The target is a FabA-like domain protein from Massilia.

Target sequence: MRDIDAPSLPPLRRAEIERLLPIAPEWILVERVVECRPPDYIRTCRRIEAGDAFVAAHVPGGAQSLRESVLIEFAQQSAYLLALLSRTEHDGASQPRPPERCSAQFLAPACVGELLVAEVTLDDTADGVVLHDATLSCDERIVCRVRMFAAPDPSAKRRVKSPASRVTAWEGRARRRDIPGAD

Starting binder, a nanobody numbered sequentially from its first residue: QVQLVESGGGLVQAGDSLRLSCAASGRTSGIWFMAWFRQAPGKEREFVAAILLSVGLTYYADSVRGRFTISKDNAKNTVNLRMNSLKSEDTAIYYCAALRLGRGANVYEPESYNYWGQGTQVTVSS

Here is the predicted structure of the unmutated complex.
């Protein structure tokens, strides 16, 4: 019997991630894929840097942290990578779809100097709904939990020129989080 | 339900190049990886190279990295292994294999692979 917890893909570096994501490099938040066991699990990371356009001073004393919308986007990019790496020959022409809905819990700030880690799992897909659960942590302290829901693709026969055009047709707030300038 | 047929094996001199091909037919939907393994006389079957068919990511054993290249050609379901700078240590039967996506699948482990070709002999003489 296979060891279900053993890594099934080698880690991916930034250069591979840039070739995989259909996003301009300056909008890519994921620095590394540390572990990936498709279709079930991915772990990604990024170092939070001072002077990063994604951070702001939030409290007295000047400590800087990532904006909440950036945490959601980091989780979404990580789930997208899991979905992309889980595709087979049959699926190869179409791109994974962005989630229809997201819900998020923000539990602690993700601060400059810390290593942000996302752990994303594929949960049961009852009734065709795809659910990814993300737990984001800094130094093992949980900072955010994100649940991302996608229905089966109703437009599987239709070719999509850009994920952004499909995002504008989405219901709810999740569609706006896929646009880097929306914060 | 998937048939894999290797071709391109043969006898070559050390330092030569050789290109193996693997044609897949039958029910190929759901195949996640195609890979090459090899088995030298008296040794265990060992991983050589693999390609993730949907996006083209490639993986190599350390012993062949930089010398061998796995690629998918323009026709789907055909995978090639270009072997450069061949050494006598590369002498083996080379097997094509296909892996369906599944929980616990490991690209490096031969036990994960669902379909196998009959093998093609590569012999590298000094």

Every structure, contact and change in binding described here is computed rather than measured, so whether any of these designs really binds is unknown.

The first design makes three substitutions: S29G and G30S in CDR1, and N106R in CDR3. Together they are computed to be favorable, and all three carry forward in the new running best. Before the change, the binder's Ser29 rests against the target's His90, while Asn106 only grazes Pro7 and Ser8. Afterwards, the backbone of Gly29 hydrogen-bonds to Thr88 and His90. Arg106 lies against the target's Ala6, and its side chain hydrogen-bonds to the backbone of Asp3. Position 30 stays marginal, and the binder's Trp32 loses its packing against Thr88. A likely reason for the gain is that arginine, longer than asparagine, reaches more of the target.

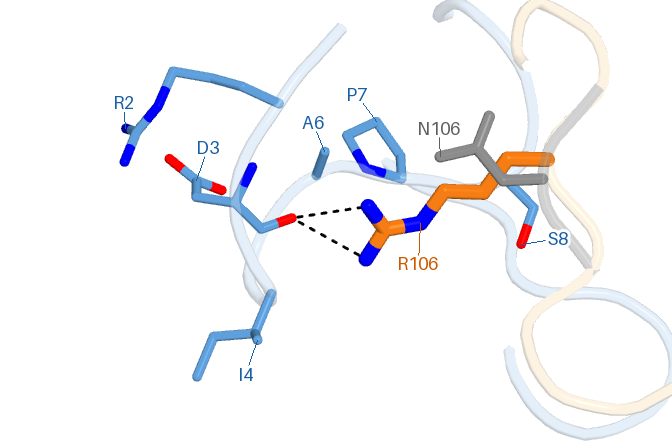
N106R in close-up, with the old side chain in gray, the new one in orange, and the target's Arg2, Asp3, Ile4, Ala6, Pro7 and Ser8 in blue. Throughout, dashed lines are the polar contacts of just the one model drawn; the text follows the consensus of the predictions, so the two can differ.

The next design combines I31L in CDR1, S54R in CDR2 and L101R in CDR3. It is expected to be a much weaker binder, so the running best stands. The binder's Ile31 pairs backbone to backbone with the target's Glu89, and Leu31 loses that pairing. Ser54 hydrogen-bonds to the backbone of Arg87; Arg54 instead reaches the backbones of Gly92 and Ser94, but sits close to the like charge of Arg87. Leu101 nestles among Pro38, Pro39, Ser86 and Thr88, whereas Arg101 keeps only Pro39 and Ser86, adding a hydrogen bond to the latter's backbone. Placing a charge in Leu101's largely nonpolar surroundings may be costly, though the three effects are not separated.

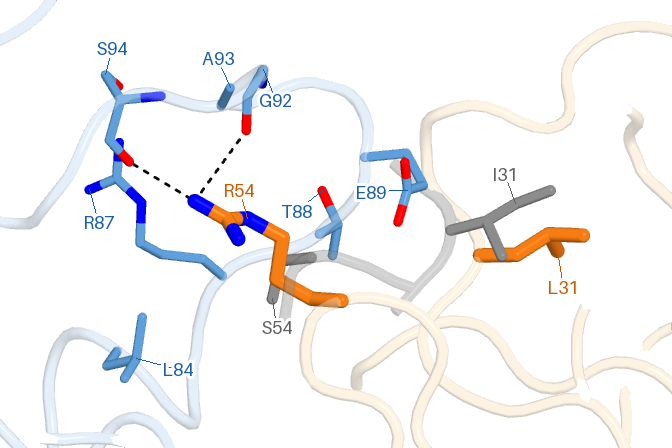
S54R and I31L in close-up, with the target's Leu84, Arg87, Thr88, Glu89, Gly92, Ala93 and Ser94.

V55Y in CDR2 joins R106N and V107H in CDR3 in the following design. The modelled interaction gets much weaker, and the running best is unchanged. Val55 of the binder sits against the target's Leu20 and Leu84, Arg106 holds Asp3 and Ala6, and Val107 lightly meets Ser8 and Leu9. The model doesn't settle on a reliable placement for this variant, so its new contacts can't be read. One possibility is that tyrosine is too bulky for the spot valine fills, but the other two substitutions may matter as much.

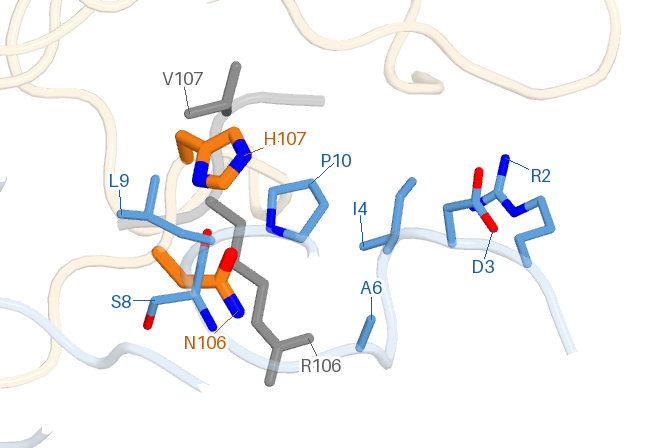
R106N and V107H in close-up, with the target's Arg2, Asp3, Ile4, Ala6, Ser8, Leu9 and Pro10.

Next come G29T in CDR1 and L101M in CDR3. This design scores below the running best, which is kept. Thr29 retains the backbone hydrogen bond to the target's Thr88 but loses the backbone pairing with His90. Met101 still lies against Pro38 and Ser86, yet gives up Pro39 and Thr88. Methionine is nonpolar like leucine, so the loss may reflect shape more than polarity; the pair can't be divided.

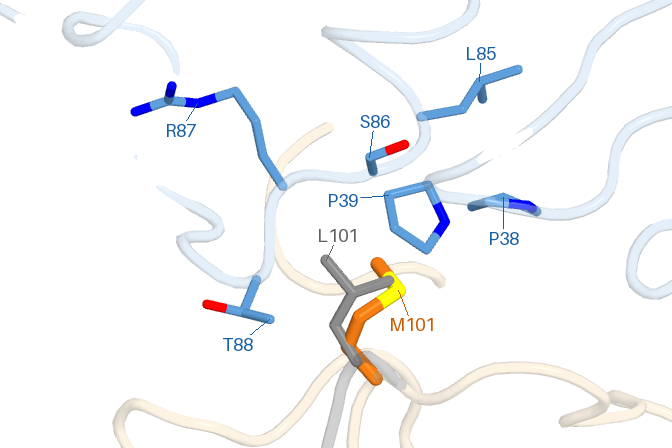
L101M in close-up, with the target's Pro38, Pro39, Leu85, Ser86, Arg87 and Thr88.

The design after that carries S54F in CDR2 with R106M and V107P in CDR3. It is computed to be unfavorable, and the running best remains. Phe54 trades Ser54's hydrogen bond to the backbone of the target's Arg87 for packing against Leu84, Arg87 and Thr88. Met106 moves onto Pro7 and Ser8, losing Arg106's hydrogen bond to the backbone of Asp3, and Pro107 rests on Leu9. Nearby, the binder's Ala105 loses its backbone hydrogen bond to Ser8. The added nonpolar contact probably doesn't repay the lost hydrogen bonds.

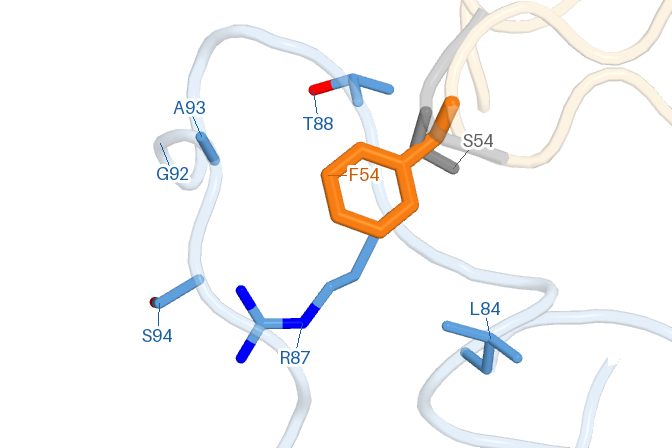
S54F in close-up, with the target's Leu84, Arg87, Thr88, Gly92, Ala93 and Ser94.

L53Y in CDR2 and Y108P in CDR3 are tried together. The pair is expected to hurt badly, and neither is kept. Tyr53 rests on the target's Glu89 just as Leu53 does, so the contacts there explain little. Pro108, however, loses Tyr108's packing on the target's Pro10. Elsewhere, the binder's Leu101 lets go of Pro39 and Thr88, and its Arg103 loses a salt bridge with Asp40. Proline's small, rigid side chain may be a poor substitute at 108.

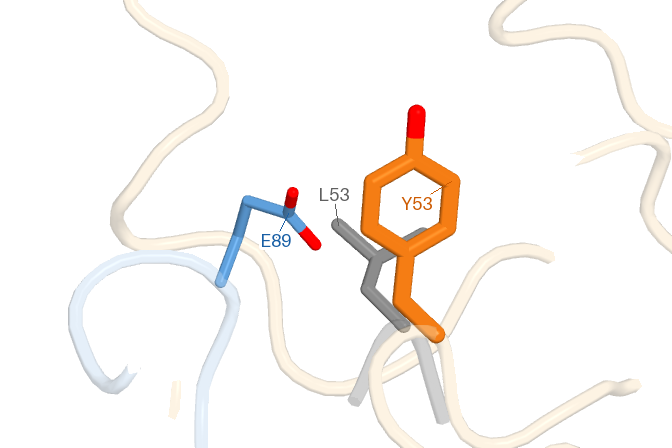
L53Y in close-up, with the target's Glu89.

Another design swaps one small or medium nonpolar residue for another at three places: L52I in CDR2, and A105V and V107L in CDR3. The modelled interaction gets weaker, leaving the running best in place. Position 52 shifts its packing from the target's Leu85 to Leu9. Val105 loses Ala105's backbone hydrogen bond to Ser8, while Leu107 gains a firmer hold on Leu9. The whole binder also shifts, with Phe33 leaving Leu9 and Leu101 leaving Thr88. Similar polarity evidently doesn't guarantee a similar fit, but the shift prevents blaming one residue.

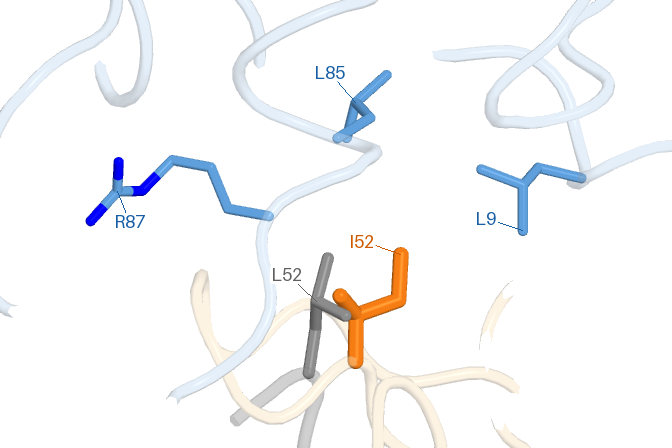
L52I in close-up, with the target's Leu9, Leu85 and Arg87.

Y59N in CDR2 and R106K in CDR3 make up the next design. It scores far below the running best, which stays as it is. Tyr59 of the binder lies across the target's Leu9 and Pro10; Asn59 keeps only Pro10. Lys106 hovers near Met1, Asp3, Ala6, Pro7 and Ser8 without the firm contacts of Arg106. Asparagine, smaller and more polar than tyrosine, is probably ill-suited to this nonpolar patch, although R106K could share the blame.

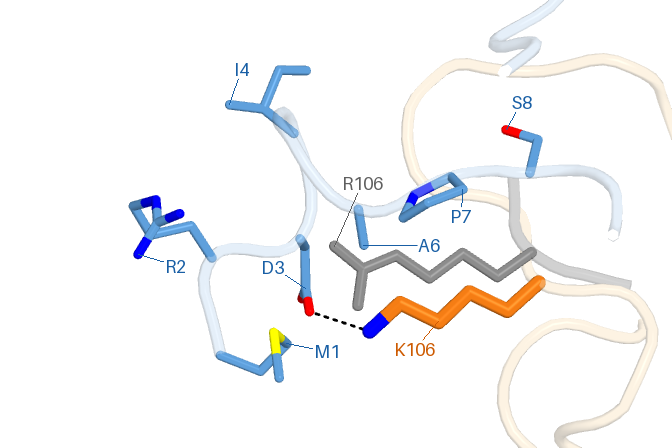
R106K in close-up, with the target's Met1, Arg2, Asp3, Ile4, Ala6, Pro7 and Ser8.

Two more substitutions follow: G56D in CDR2 and Y108L in CDR3. This design is computed to be highly favorable, and both carry forward in a new running best. Asp56, like Gly56, makes no steady contact with the target. Leu108 still packs against Pro10, as Tyr108 does. Trp32 also gains Ser8, and Val107 gains Leu9. Leucine is a natural nonpolar partner for proline, but these modest changes don't explain so large a gain, nor do they show which substitution drives it.

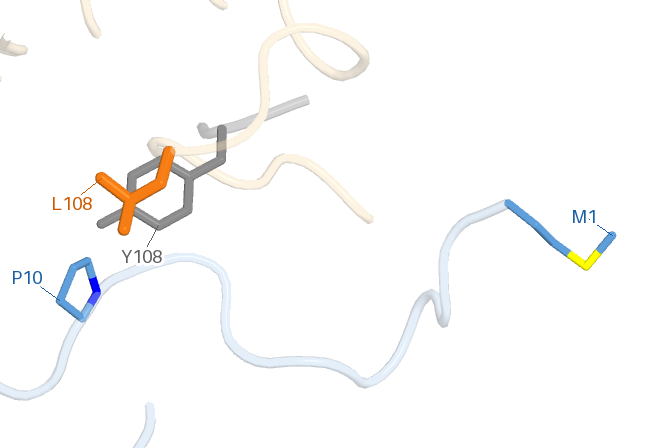
Y108L in close-up, with the target's Met1 and Pro10.

From this new starting point, G29L and S30G in CDR1 are joined by L101W in CDR3. The design is expected to be a far weaker binder, and the running best holds. At stake are Gly29's backbone hydrogen bonds to the target's Thr88 and His90, and Leu101's packing among Pro38, Pro39, Ser86 and Thr88. No trustworthy placement emerges, so the replacement contacts are unknown. Tryptophan's bulk may not fit where leucine sits, but Leu29 is an equally open suspect.

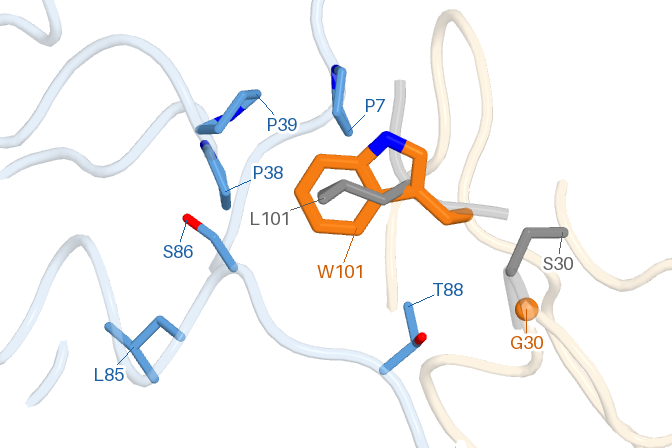
L101W and S30G in close-up, with the target's Pro7, Pro38, Pro39, Leu85, Ser86 and Thr88.

Y59I in CDR2 is paired with S112W in CDR3. Scoring below the running best, the pair is not kept. Ile59 holds the target's Pro10 but loses Leu9, which Tyr59 also covers. Trp112 gains packing on Arg2, where Ser112 has no steady contact. Isoleucine is nonpolar but smaller than tyrosine, so it probably covers less of the patch; the new contact at 112 doesn't bring a net gain.

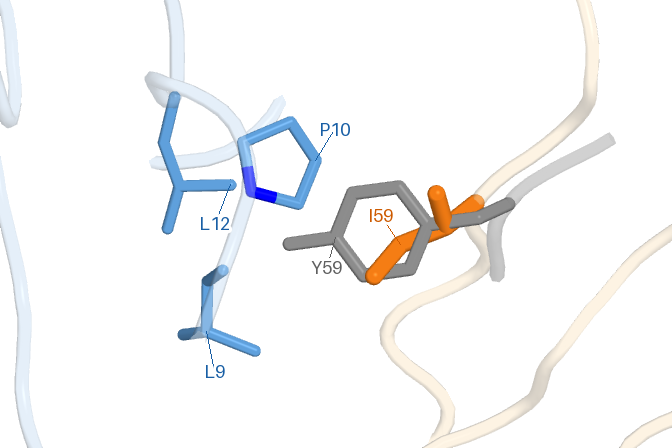
Y59I in close-up, with the target's Leu9, Pro10 and Leu12.

The next pair is G29R in CDR1 and R106N in CDR3. The modelled interaction gets weaker, and the running best is retained. Arg29 keeps glycine's backbone hydrogen bonds to the target's Thr88 and His90, and its side chain adds packing and a hydrogen bond to His90. Asn106 loses Ala6 but hydrogen-bonds to the backbone of Pro7, while Trp32 loses Ser8. The shorter, uncharged asparagine may be the weak point, yet the contacts alone don't settle it.

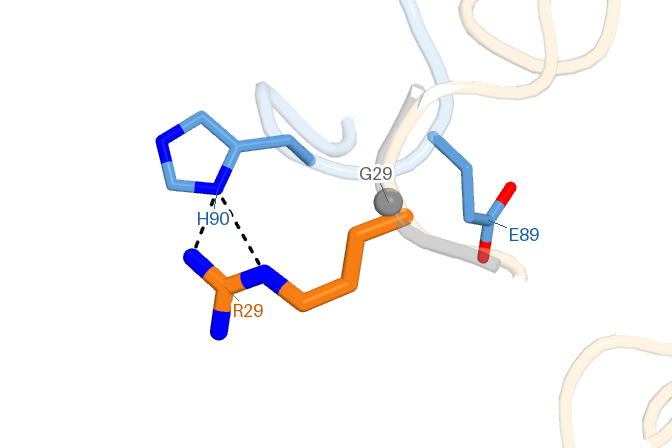
G29R in close-up, with the target's Glu89 and His90.

V55I and Y59N, both in CDR2, are combined with G104S in CDR3. This is computed to be strongly unfavorable, so nothing changes in the running best. Ile55 keeps valine's packing on the target's Leu20 and Leu84. Asn59 loses Leu9 and merely skims Pro10, Ser104 loses a light approach to Arg2 and Ile4, and Val107 leaves Leu9. Lys72, in the framework, gains a salt bridge with Glu89, which isn't enough to compensate. Polar asparagine against a nonpolar patch is again a plausible cause, not an isolated one.

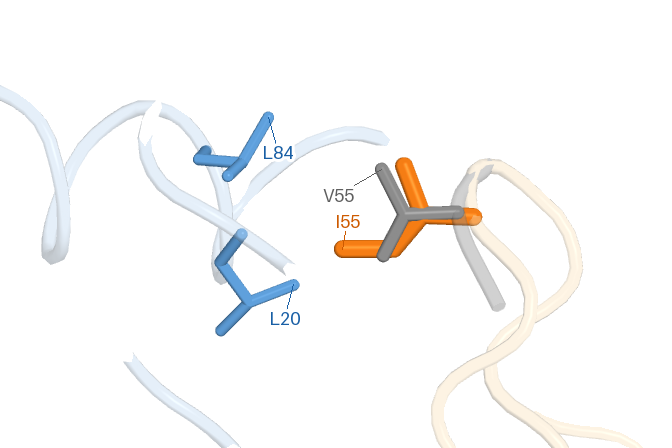
V55I in close-up, with the target's Leu20 and Leu84.

I31L and F33A in CDR1 now accompany S54R in CDR2. The design is expected to be a stronger binder and becomes the running best, with all three carried forward. Leu31 preserves the backbone pairing with the target's Glu89, and Ala33 gives up Phe33's packing on Leu9. Arg54 forms a salt bridge with Glu89, hydrogen-bonds to the backbone of Gly92, and lies against Arg87, Thr88, Glu89 and Gly92. Asp56 now forms a salt bridge with Arg19. Opposite charges meeting at both places likely help. I31L and S54R fared badly earlier alongside L101R; that partner is a suspect, but the background differs too.

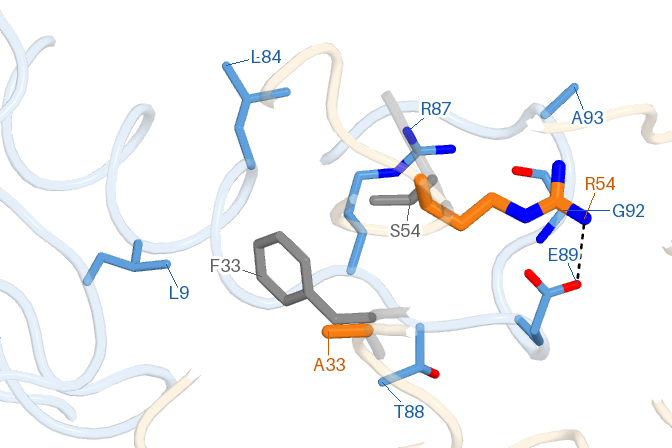
S54R and F33A in close-up, with the target's Leu9, Leu84, Arg87, Thr88, Glu89, Gly92 and Ala93.

W32V in CDR1 and R54D in CDR2 are tested on that design. They are expected to hurt severely, and the running best keeps Trp32 and Arg54. Trp32 packs against the target's Ser8, Leu9 and Pro38 and hydrogen-bonds to the backbone of Leu85; Arg54 anchors the contacts just described. The variant has no dependable placement, so its own contacts remain unknown. Asp54 would put a negative charge where arginine pairs with Glu89, a probable source of repulsion, though losing tryptophan may matter as well.

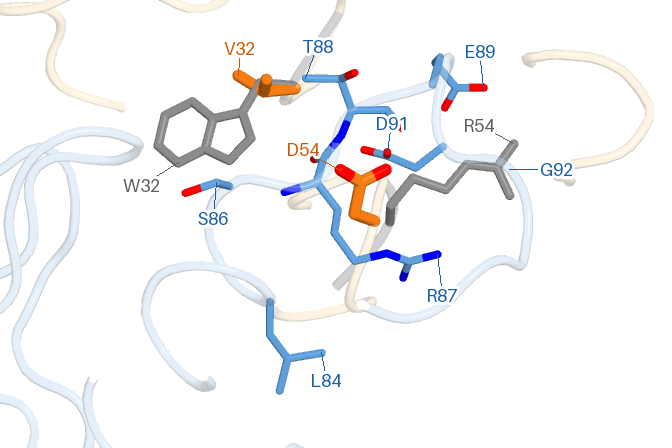
R54D and W32V laid onto the earlier design's pose, with the target's Leu84, Ser86, Arg87, Thr88, Glu89, Asp91 and Gly92.

The overall best is therefore the design that introduced I31L, F33A and S54R, on top of S29G, G30S, G56D, N106R and Y108L. It is predicted to bind far more strongly than the starting nanobody.

Best design: QVQLVESGGGLVQAGDSLRLSCAASGRTGSLWAMAWFRQAPGKEREFVAAILLRVDLTYYADSVRGRFTISKDNAKNTVNLRMNSLKSEDTAIYYCAALRLGRGARVLEPESYNYWGQGTQVTVSS

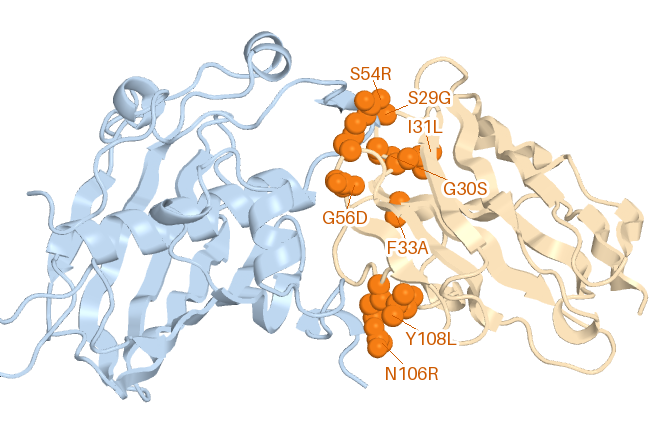
The whole final complex, with the target in pale blue, the binder in pale orange, and side chains that differ from the start as orange spheres.

The predictions favor a binder that matches a largely nonpolar surface and places charges only where the target offers a partner. Since every design changed at least two positions, these lessons are tendencies, not isolated effects. Trp32, Leu101 and Tyr59 appear to carry much of the nonpolar contact. At 101, leucine is favored over arginine, methionine and tryptophan; at 59, tyrosine is favored over asparagine and isoleucine. Val55 suits the target's leucines, with no gain seen from tyrosine or isoleucine. At 108, leucine against Pro10 belongs to the best design, while proline appears in a poor one.

Charge seems most useful at 54, where arginine meets Glu89, and at 56, where aspartate can meet Arg19. Arginine at 106 is favored near Asp3 and Ala6; designs with asparagine, methionine or lysine there all score lower. Glycine at 29 keeps its backbone hydrogen bonds, and threonine, leucine and arginine bring no improvement. Position 33 tolerates alanine in the best design, so not every nonpolar contact must be kept.

What to avoid, on these predictions, is a polar side chain at 59, a charge at 101, an acidic residue at 54 facing Glu89, and the assumption that more contacts mean a stronger binder.